# Minibinder variants against a TonB C-terminal domain-containing protein

The target is a TonB C-terminal domain-containing protein from Flavobacteriaceae, possibly represented here by a single domain. Its binding site combines helical surfaces, a loop rich in aromatic residues and an exposed strand edge.

Target sequence: MKSIYILLLLLVFSSCNYFDVKKTSTEDILQEELQTFNWNEVDDYPSFEACDSSASKVDKKQCFANIVTKHITNHLENQKFVVSNDVSDTLQLTIVITEDGKASIKKIIAKDETLEELPNLTEALYNCTDSLPKIFPAIKRGQQVNTQFTLPVVISVN

Starting minibinder, 88 residues: MKGKIIRKFILESLDDGDTLTVIELKNPKNEKLVDTYLIFEGNDSLGFGFTDKEIIKKKDLDKFVKLVKKEFKKQYKNVEIIFEYEEQ

Folding the sequences together gives this model.
Amino acid sequence: MKSIYILLLLLVFSSCNYFDVKKTSTEDILQEELQTFNWNEVDDYPSFEACDSSASKVDKKQCFANIVTKHITNHLENQKFVVSNDVSDTLQLTIVITEDGKASIKKIIAKDETLEELPNLTEALYNCTDSLPKIFPAIKRGQQVNTQFTLPVVISVN
Amino acid sequence: MKGKIIRKFILESLDDGDTLTVIELKNPKNEKLVDTYLIFEGNDSLGFGFTDKEIIKKKDLDKFVKLVKKEFKKQYKNVEIIFEYEEQ
Repeated sequence: MKSIYILLLLLVFSSCNYFDVKKTSTEDILQEELQTFNWNEVDDYPSFEACDSSASKVDKKQCFANIVTKHITNHLENQKFVVSNDVSDTLQLTIVITEDGKASIKKIIAKDETLEELPNLTEALYNCTDSLPKIFPAIKRGQQVNTQFTLPVVISVN
Repeated sequence: MKGKIIRKFILESLDDGDTLTVIELKNPKNEKLVDTYLIFEGNDSLGFGFTDKEIIKKKDLDKFVKLVKKEFKKQYKNVEIIFEYEEQ
């Protein structure tokens, strides 16, 4: 007689476990992950070794942007462009930093007269990222992530 | 990111101008899975953005999208859908 209660008890446990397992599915894990998601926050922005690791996030962001800007402007100066008319422009560069720390320029916006005076400008820009120092990629919730940003670069030739 | 787009939509915070683009691509290895890209773009002077990738079961896509919209609206005010595409 006591054996039948043990069998019935086992059946009840099996039914409860079935319901609990279904509620704690992949869907529940996905909900938990999304609820911790902060859309505009990272643990770390992309960085170079030269940037102070103890600085504020704003200062680290600016340090990264400044080093990239100086690298690009130095690269352009080394091209030794020759112009018929003086060129003054602010380029808008869309920069991508991959999750493995590789930089590339995705988009270049410049004045039409700038591109006419500097026909090799876009090629020089696309080539300049290969010589950047090592980039530590952005970290978001413990993972390396792809980053994109827009960098204004002032150029003046002559 | 290359592949066949199943669905795409863009959420915008009208107050901030920050956007979230959600792109759903067919998974080339498993028809029951969808490669989902969450592309955040900030609207400040440098406009830093980030791309997250999630592999979602096709049966869970509608719930995933509902959760994404809900979580974005928790962080941002005056959110509108400014673009929608879905293949037939």

Initially, binder L46, G49 and T51 form backbone hydrogen bonds with target T150, Q148 and N146, while hydrophobic binder side chains gather around target L34 and W39. All structures and binding outcomes described here are computed, not measured.

## Variant 1: E71L

E71L is predicted to be harmless but no improvement, so the starting design remains the running best. On the binder's helix, glutamate lies against target L34 and Q35. Leucine keeps L34 and exchanges Q35 for packing and a backbone hydrogen bond with target W39. Binder F48 and F50 also change partners, and the gains and losses may cancel.

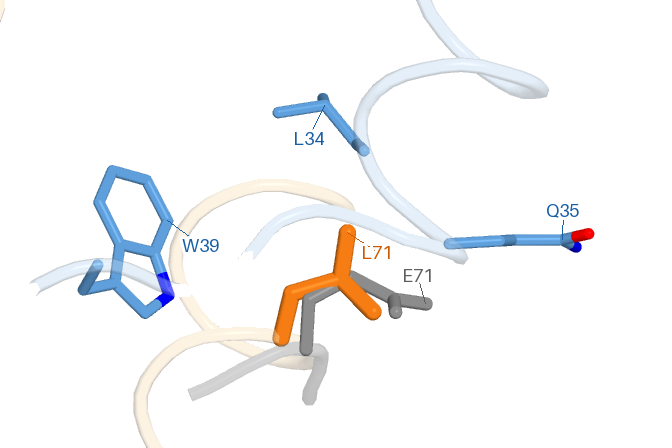
E71L beside target L34, Q35 and W39, with the old side chain gray, the new one orange and target residues blue. The close-ups each come from a single predicted structure, whose polar contacts are dashed; a bond that most other predictions lack is treated as absent in the text.

## Variant 2: F40M and E54M

With F40M and E54M, computed binding goes up sharply, and this variant becomes the running best. Both mutations lie in binder strands. M40 retains phenylalanine's contacts with target W39 and N40. Binder E54 sits near the similarly charged target E33, whereas M54 rests against target R141. Relief of that repulsion is a plausible benefit, though neither mutation is tested alone.

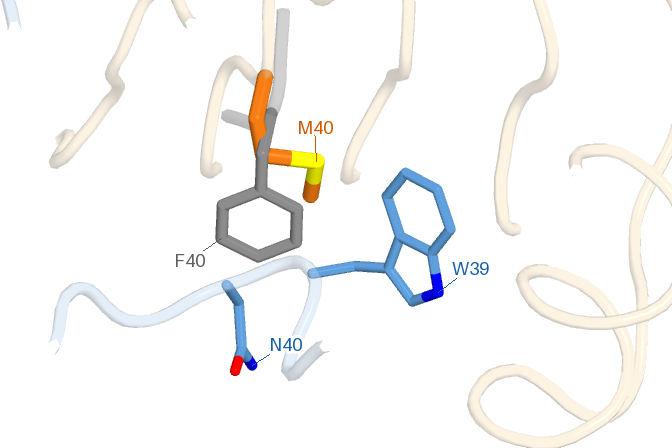
F40M beside target W39 and N40.

## Variant 3: L20Y and F48G

The variant carrying L20Y and F48G ranks far lower than the running best. Beforehand, binder strand residue L20 touches target W39, and binder loop residue F48 nestles among target V42, Y45, K61, T147 and F149. The variant cannot be placed reliably on the target. Glycine may leave that pocket empty, or tyrosine may crowd W39.

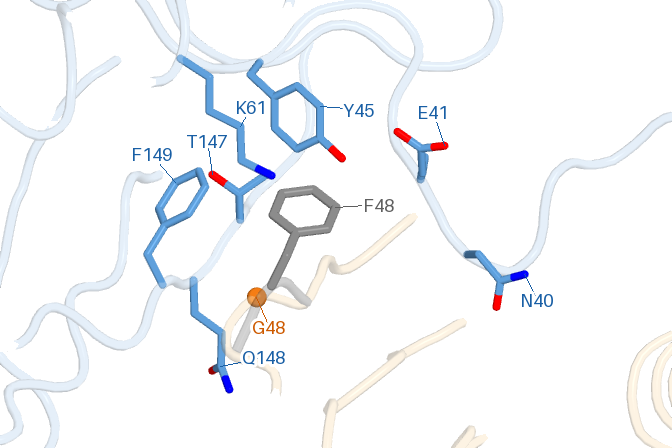
F48G with nearby target residues, including Y45, K61, T147 and F149.

## Variant 4: D52L and V68Y

Together, D52L and V68Y are predicted to be very harmful. In the running best, D52 on a binder strand forms a salt bridge with target R141, and V68 on the binder helix contacts target W39. Leucine cannot pair charges and tyrosine needs more room than valine, but the variant's binding geometry is too uncertain to confirm either explanation.

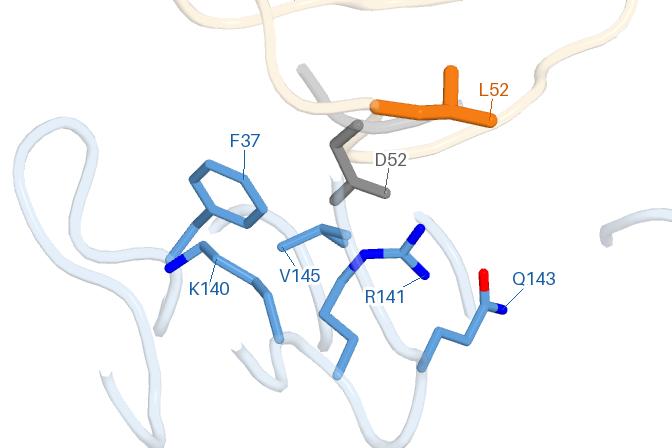
D52L, laid onto the earlier design's pose, near target F37, K140, R141 and V145.

## Variant 5: F48H

The F48H variant is expected to be a much weaker binder. No dependable arrangement of the complex emerges, so its contacts are unknown. Histidine is aromatic but smaller and more polar than phenylalanine, which suggests that the pocket around target V42, Y45 and F149 prefers a large nonpolar ring.

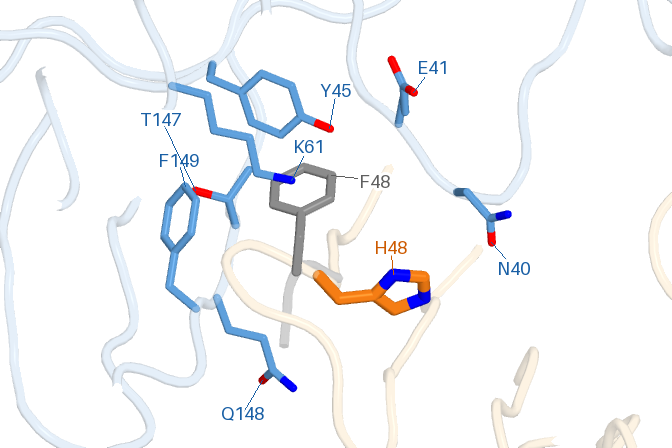
F48H among target residues including Y45, K61, T147 and F149.

## Variant 6: T51I and L67I

Computed binding goes down steeply with T51I and L67I. On the binder strand, I51 keeps the backbone hydrogen bond to target N146 and adds packing there. On the helix, I67 adds target L34 to leucine's partners, L30 and Q31. However, binder F50 loses target F37, and binder K53 loses its backbone hydrogen bond to target R141. These indirect losses may outweigh the gains, although neither mutation can be singled out.

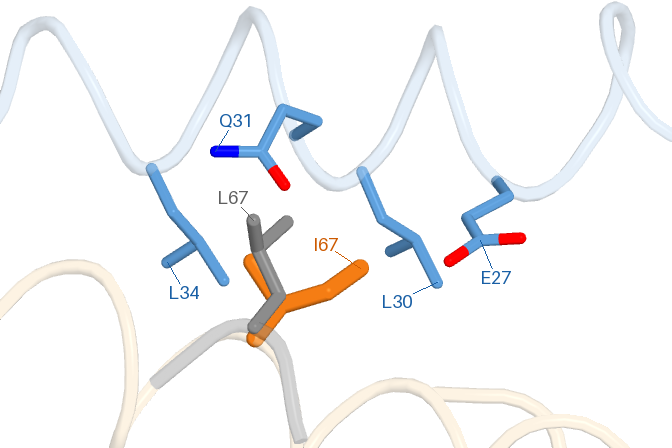
L67I facing target E27, L30, Q31 and L34.

## Variant 7: F48L and D60N

Combining F48L with D60N gives a variant that ranks much lower. Binder L48 gains target E41 but no longer reaches target K61 or F149, and binder D44 and L46 also lose hold of K61. On the binder helix, D60 has no lasting partner and N60 only grazes target T26. Looser packing around the binder loop is a reasonable explanation, but D60N could contribute.

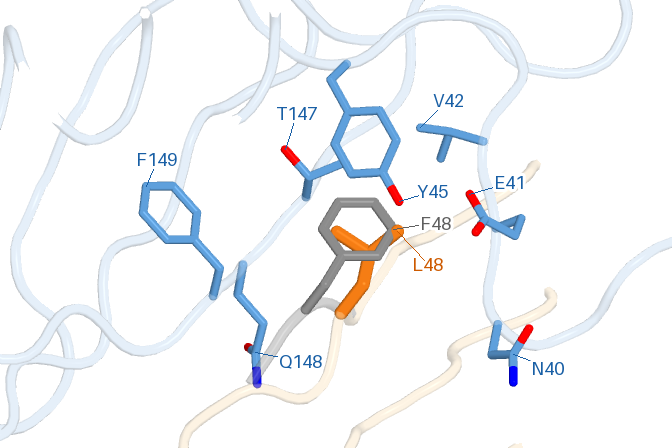
F48L with target residues including E41, V42, Y45 and T147.

## Variant 8: K63G

K63G is predicted to be helpful and joins F40M and E54M in the running best. This lysine on the binder helix forms a salt bridge with target E27 in the starting design, but by now only brushes it. Glycine makes no persistent contact. Elsewhere, binder L38 gains target W39, binder F48 gains target E41, and binder M40 loses target N40. These small shifts do not clearly explain the improvement.

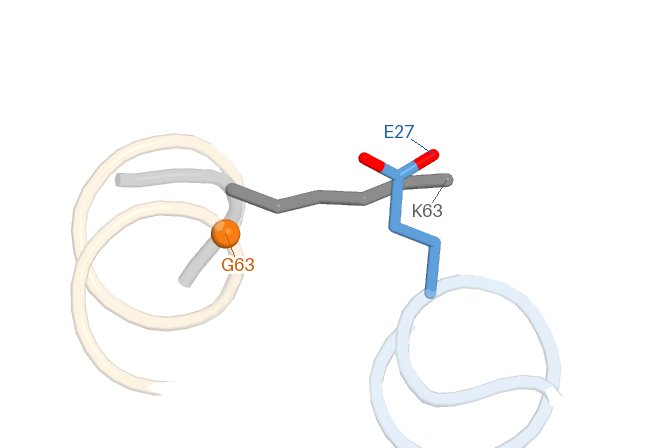
K63G opposite target E27.

## Variant 9: S45D

With S45D, computed binding goes down. Serine and aspartate at this binder loop position both make only glancing contact with target T150. Binder L38 loses target W39 while binder M40 regains target N40, leaving no obvious cause for the decline.

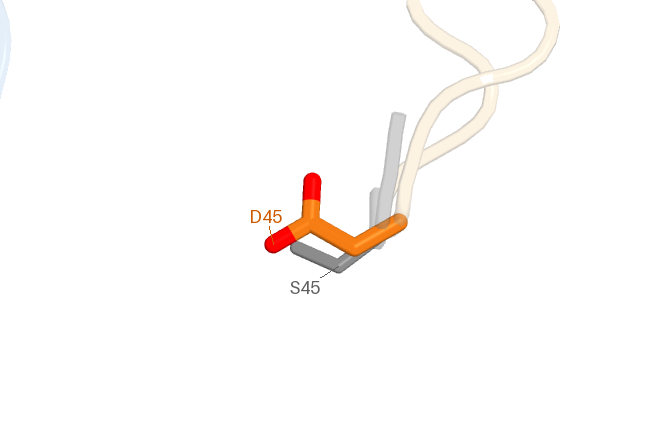
S45D, with no target residue near enough to be drawn.

## Variant 10: D44S

D44S is predicted to be strongly harmful. The aspartate in the binder loop forms a salt bridge with target K61, whereas the short, neutral serine finds no stable partner. No other contact changes, so the missing charge pair is the likely cause.

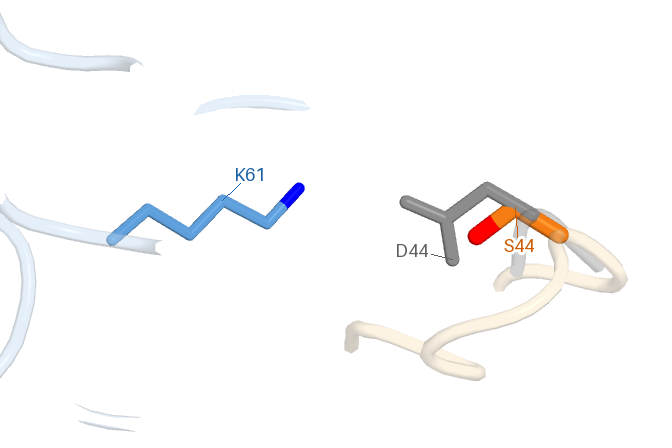
D44S beside target K61.

## Variant 11: F48L and G49R

F48L paired with G49R is expected to give a far weaker binder. In the running best, binder F48 fills its pocket and the adjacent G49 hydrogen-bonds to the backbone of target Q148. The variant's placement is unresolved. Leucine may underfill the pocket, and a bulky arginine may disturb strand pairing.

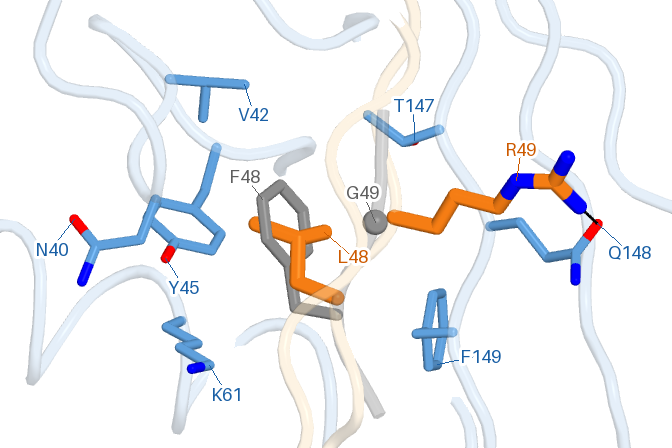
F48L and G49R near target residues including Y45, K61, Q148 and F149.

## Variant 12: K53S

The K53S variant ranks far below the running best. Serine preserves this binder strand position's backbone hydrogen bond to target R141, yet binder M54 loses its packing against R141, and binder F48 loses target E41. Lysine may help position the strand, though the contacts only partly explain so large a drop.

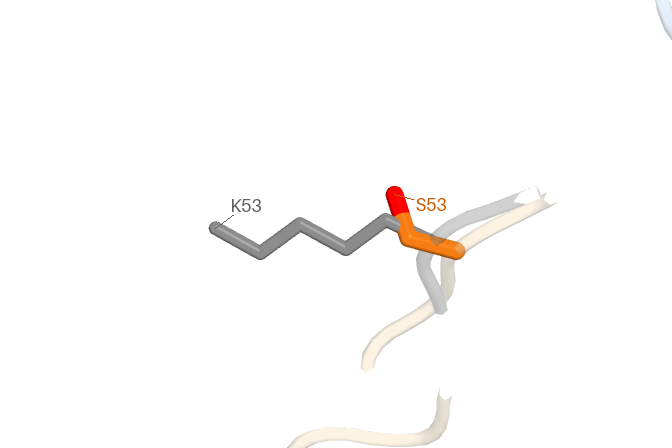
K53S, with no target residue within drawing distance.

## Variant 13: F50W and G63I

With F50W and G63I, the design is expected to be a stronger binder and becomes the running best. On the binder strand, W50 keeps phenylalanine's packing against target F37, W39, V42 and K140, gives up N40 and T147, and adds hydrogen bonding to the backbone of target W39 and E41. Tryptophan's ring NH offers a donor that phenylalanine lacks. On the binder helix, I63 reaches target E27, which glycine does not. Either mutation, or both, could supply the gain.

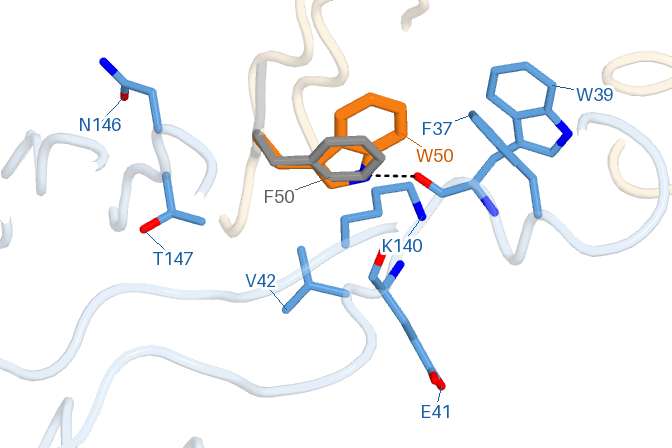
F50W among target residues including F37, W39, E41, V42 and K140.

## Variant 14: D44K and M54Q

D44K and M54Q send computed binding sharply down. Binder K44 loses the salt bridge to target K61 and now shares its charge. Binder Q54 still lies against target R141, as methionine does, while binder D52 loses target V145. The result of D44S makes the broken salt bridge a likely contributor, leaving the effect of M54Q unknown.

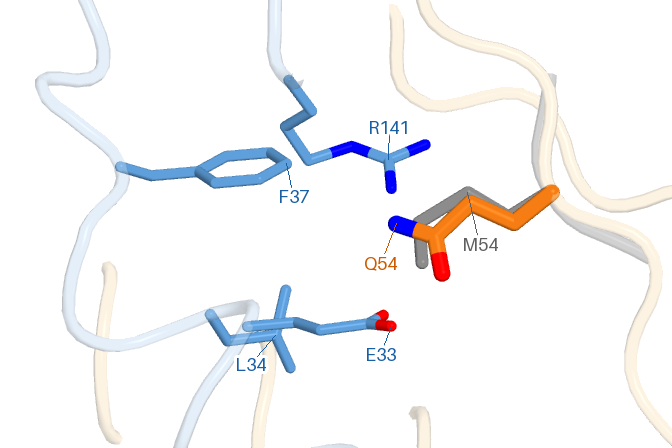
M54Q near target E33, L34, F37 and R141.

## Variant 15: I63H

I63H leaves computed binding essentially unchanged and is not carried forward. Both side chains rest against target E27. Binder I56 and L67 gain contacts with target L30 and L34, respectively, but binder D60 approaches the like-charged target E27, so the effects may offset one another.

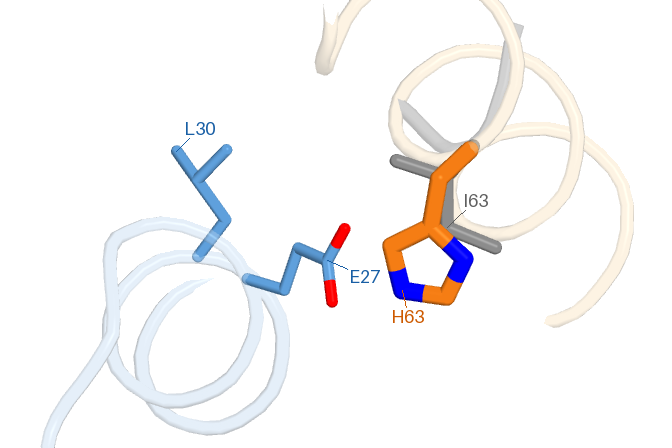
I63H beside target E27 and L30.

## Final design: F40M, F50W, E54M and K63I

Variant 13 is the overall best and is predicted to bind far more strongly than the starting design.

Final sequence: MKGKIIRKFILESLDDGDTLTVIELKNPKNEKLVDTYLIMEGNDSLGFGWTDKMIIKKKDLDIFVKLVKKEFKKQYKNVEIIFEYEEQ

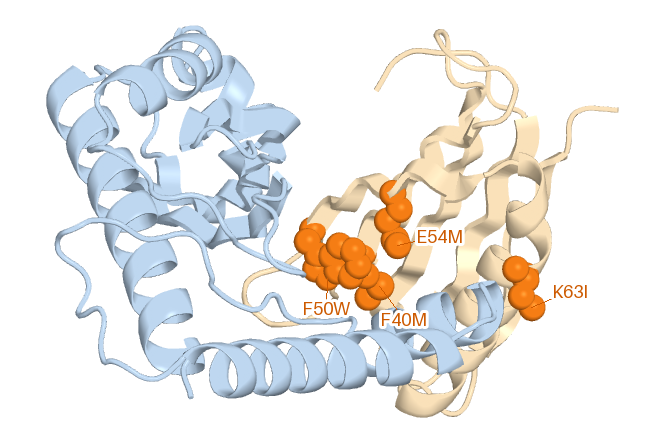
The final complex, with the target pale blue, the binder pale orange and side chains that differ from the start as orange spheres.

## What the target wants from a binder

The predictions favor a binder that pairs with the target's strand edge through the backbones of L46, G49 and T51. Alongside, they favor an acidic residue at binder position 44 facing target K61, and phenylalanine at 48 in the pocket around target Y45 and F149. Hydrophobic binder residues cover target W39 (L20, M40 and F72) and the helix bearing target L30 and L34 (F64, L67 and V68).

Tryptophan at binder position 50 and methionines at 40 and 54 are also favored, though only tested in combinations. Position 63 accepts several uncharged side chains, and 71 tolerates glutamate or leucine.

The predictions argue against removing the charge of binder D44, making F48 smaller or more polar, and introducing S45D or K53S. The pairs D52L with V68Y and T51I with L67I are also disfavored, so added hydrophobic bulk does not by itself improve computed binding.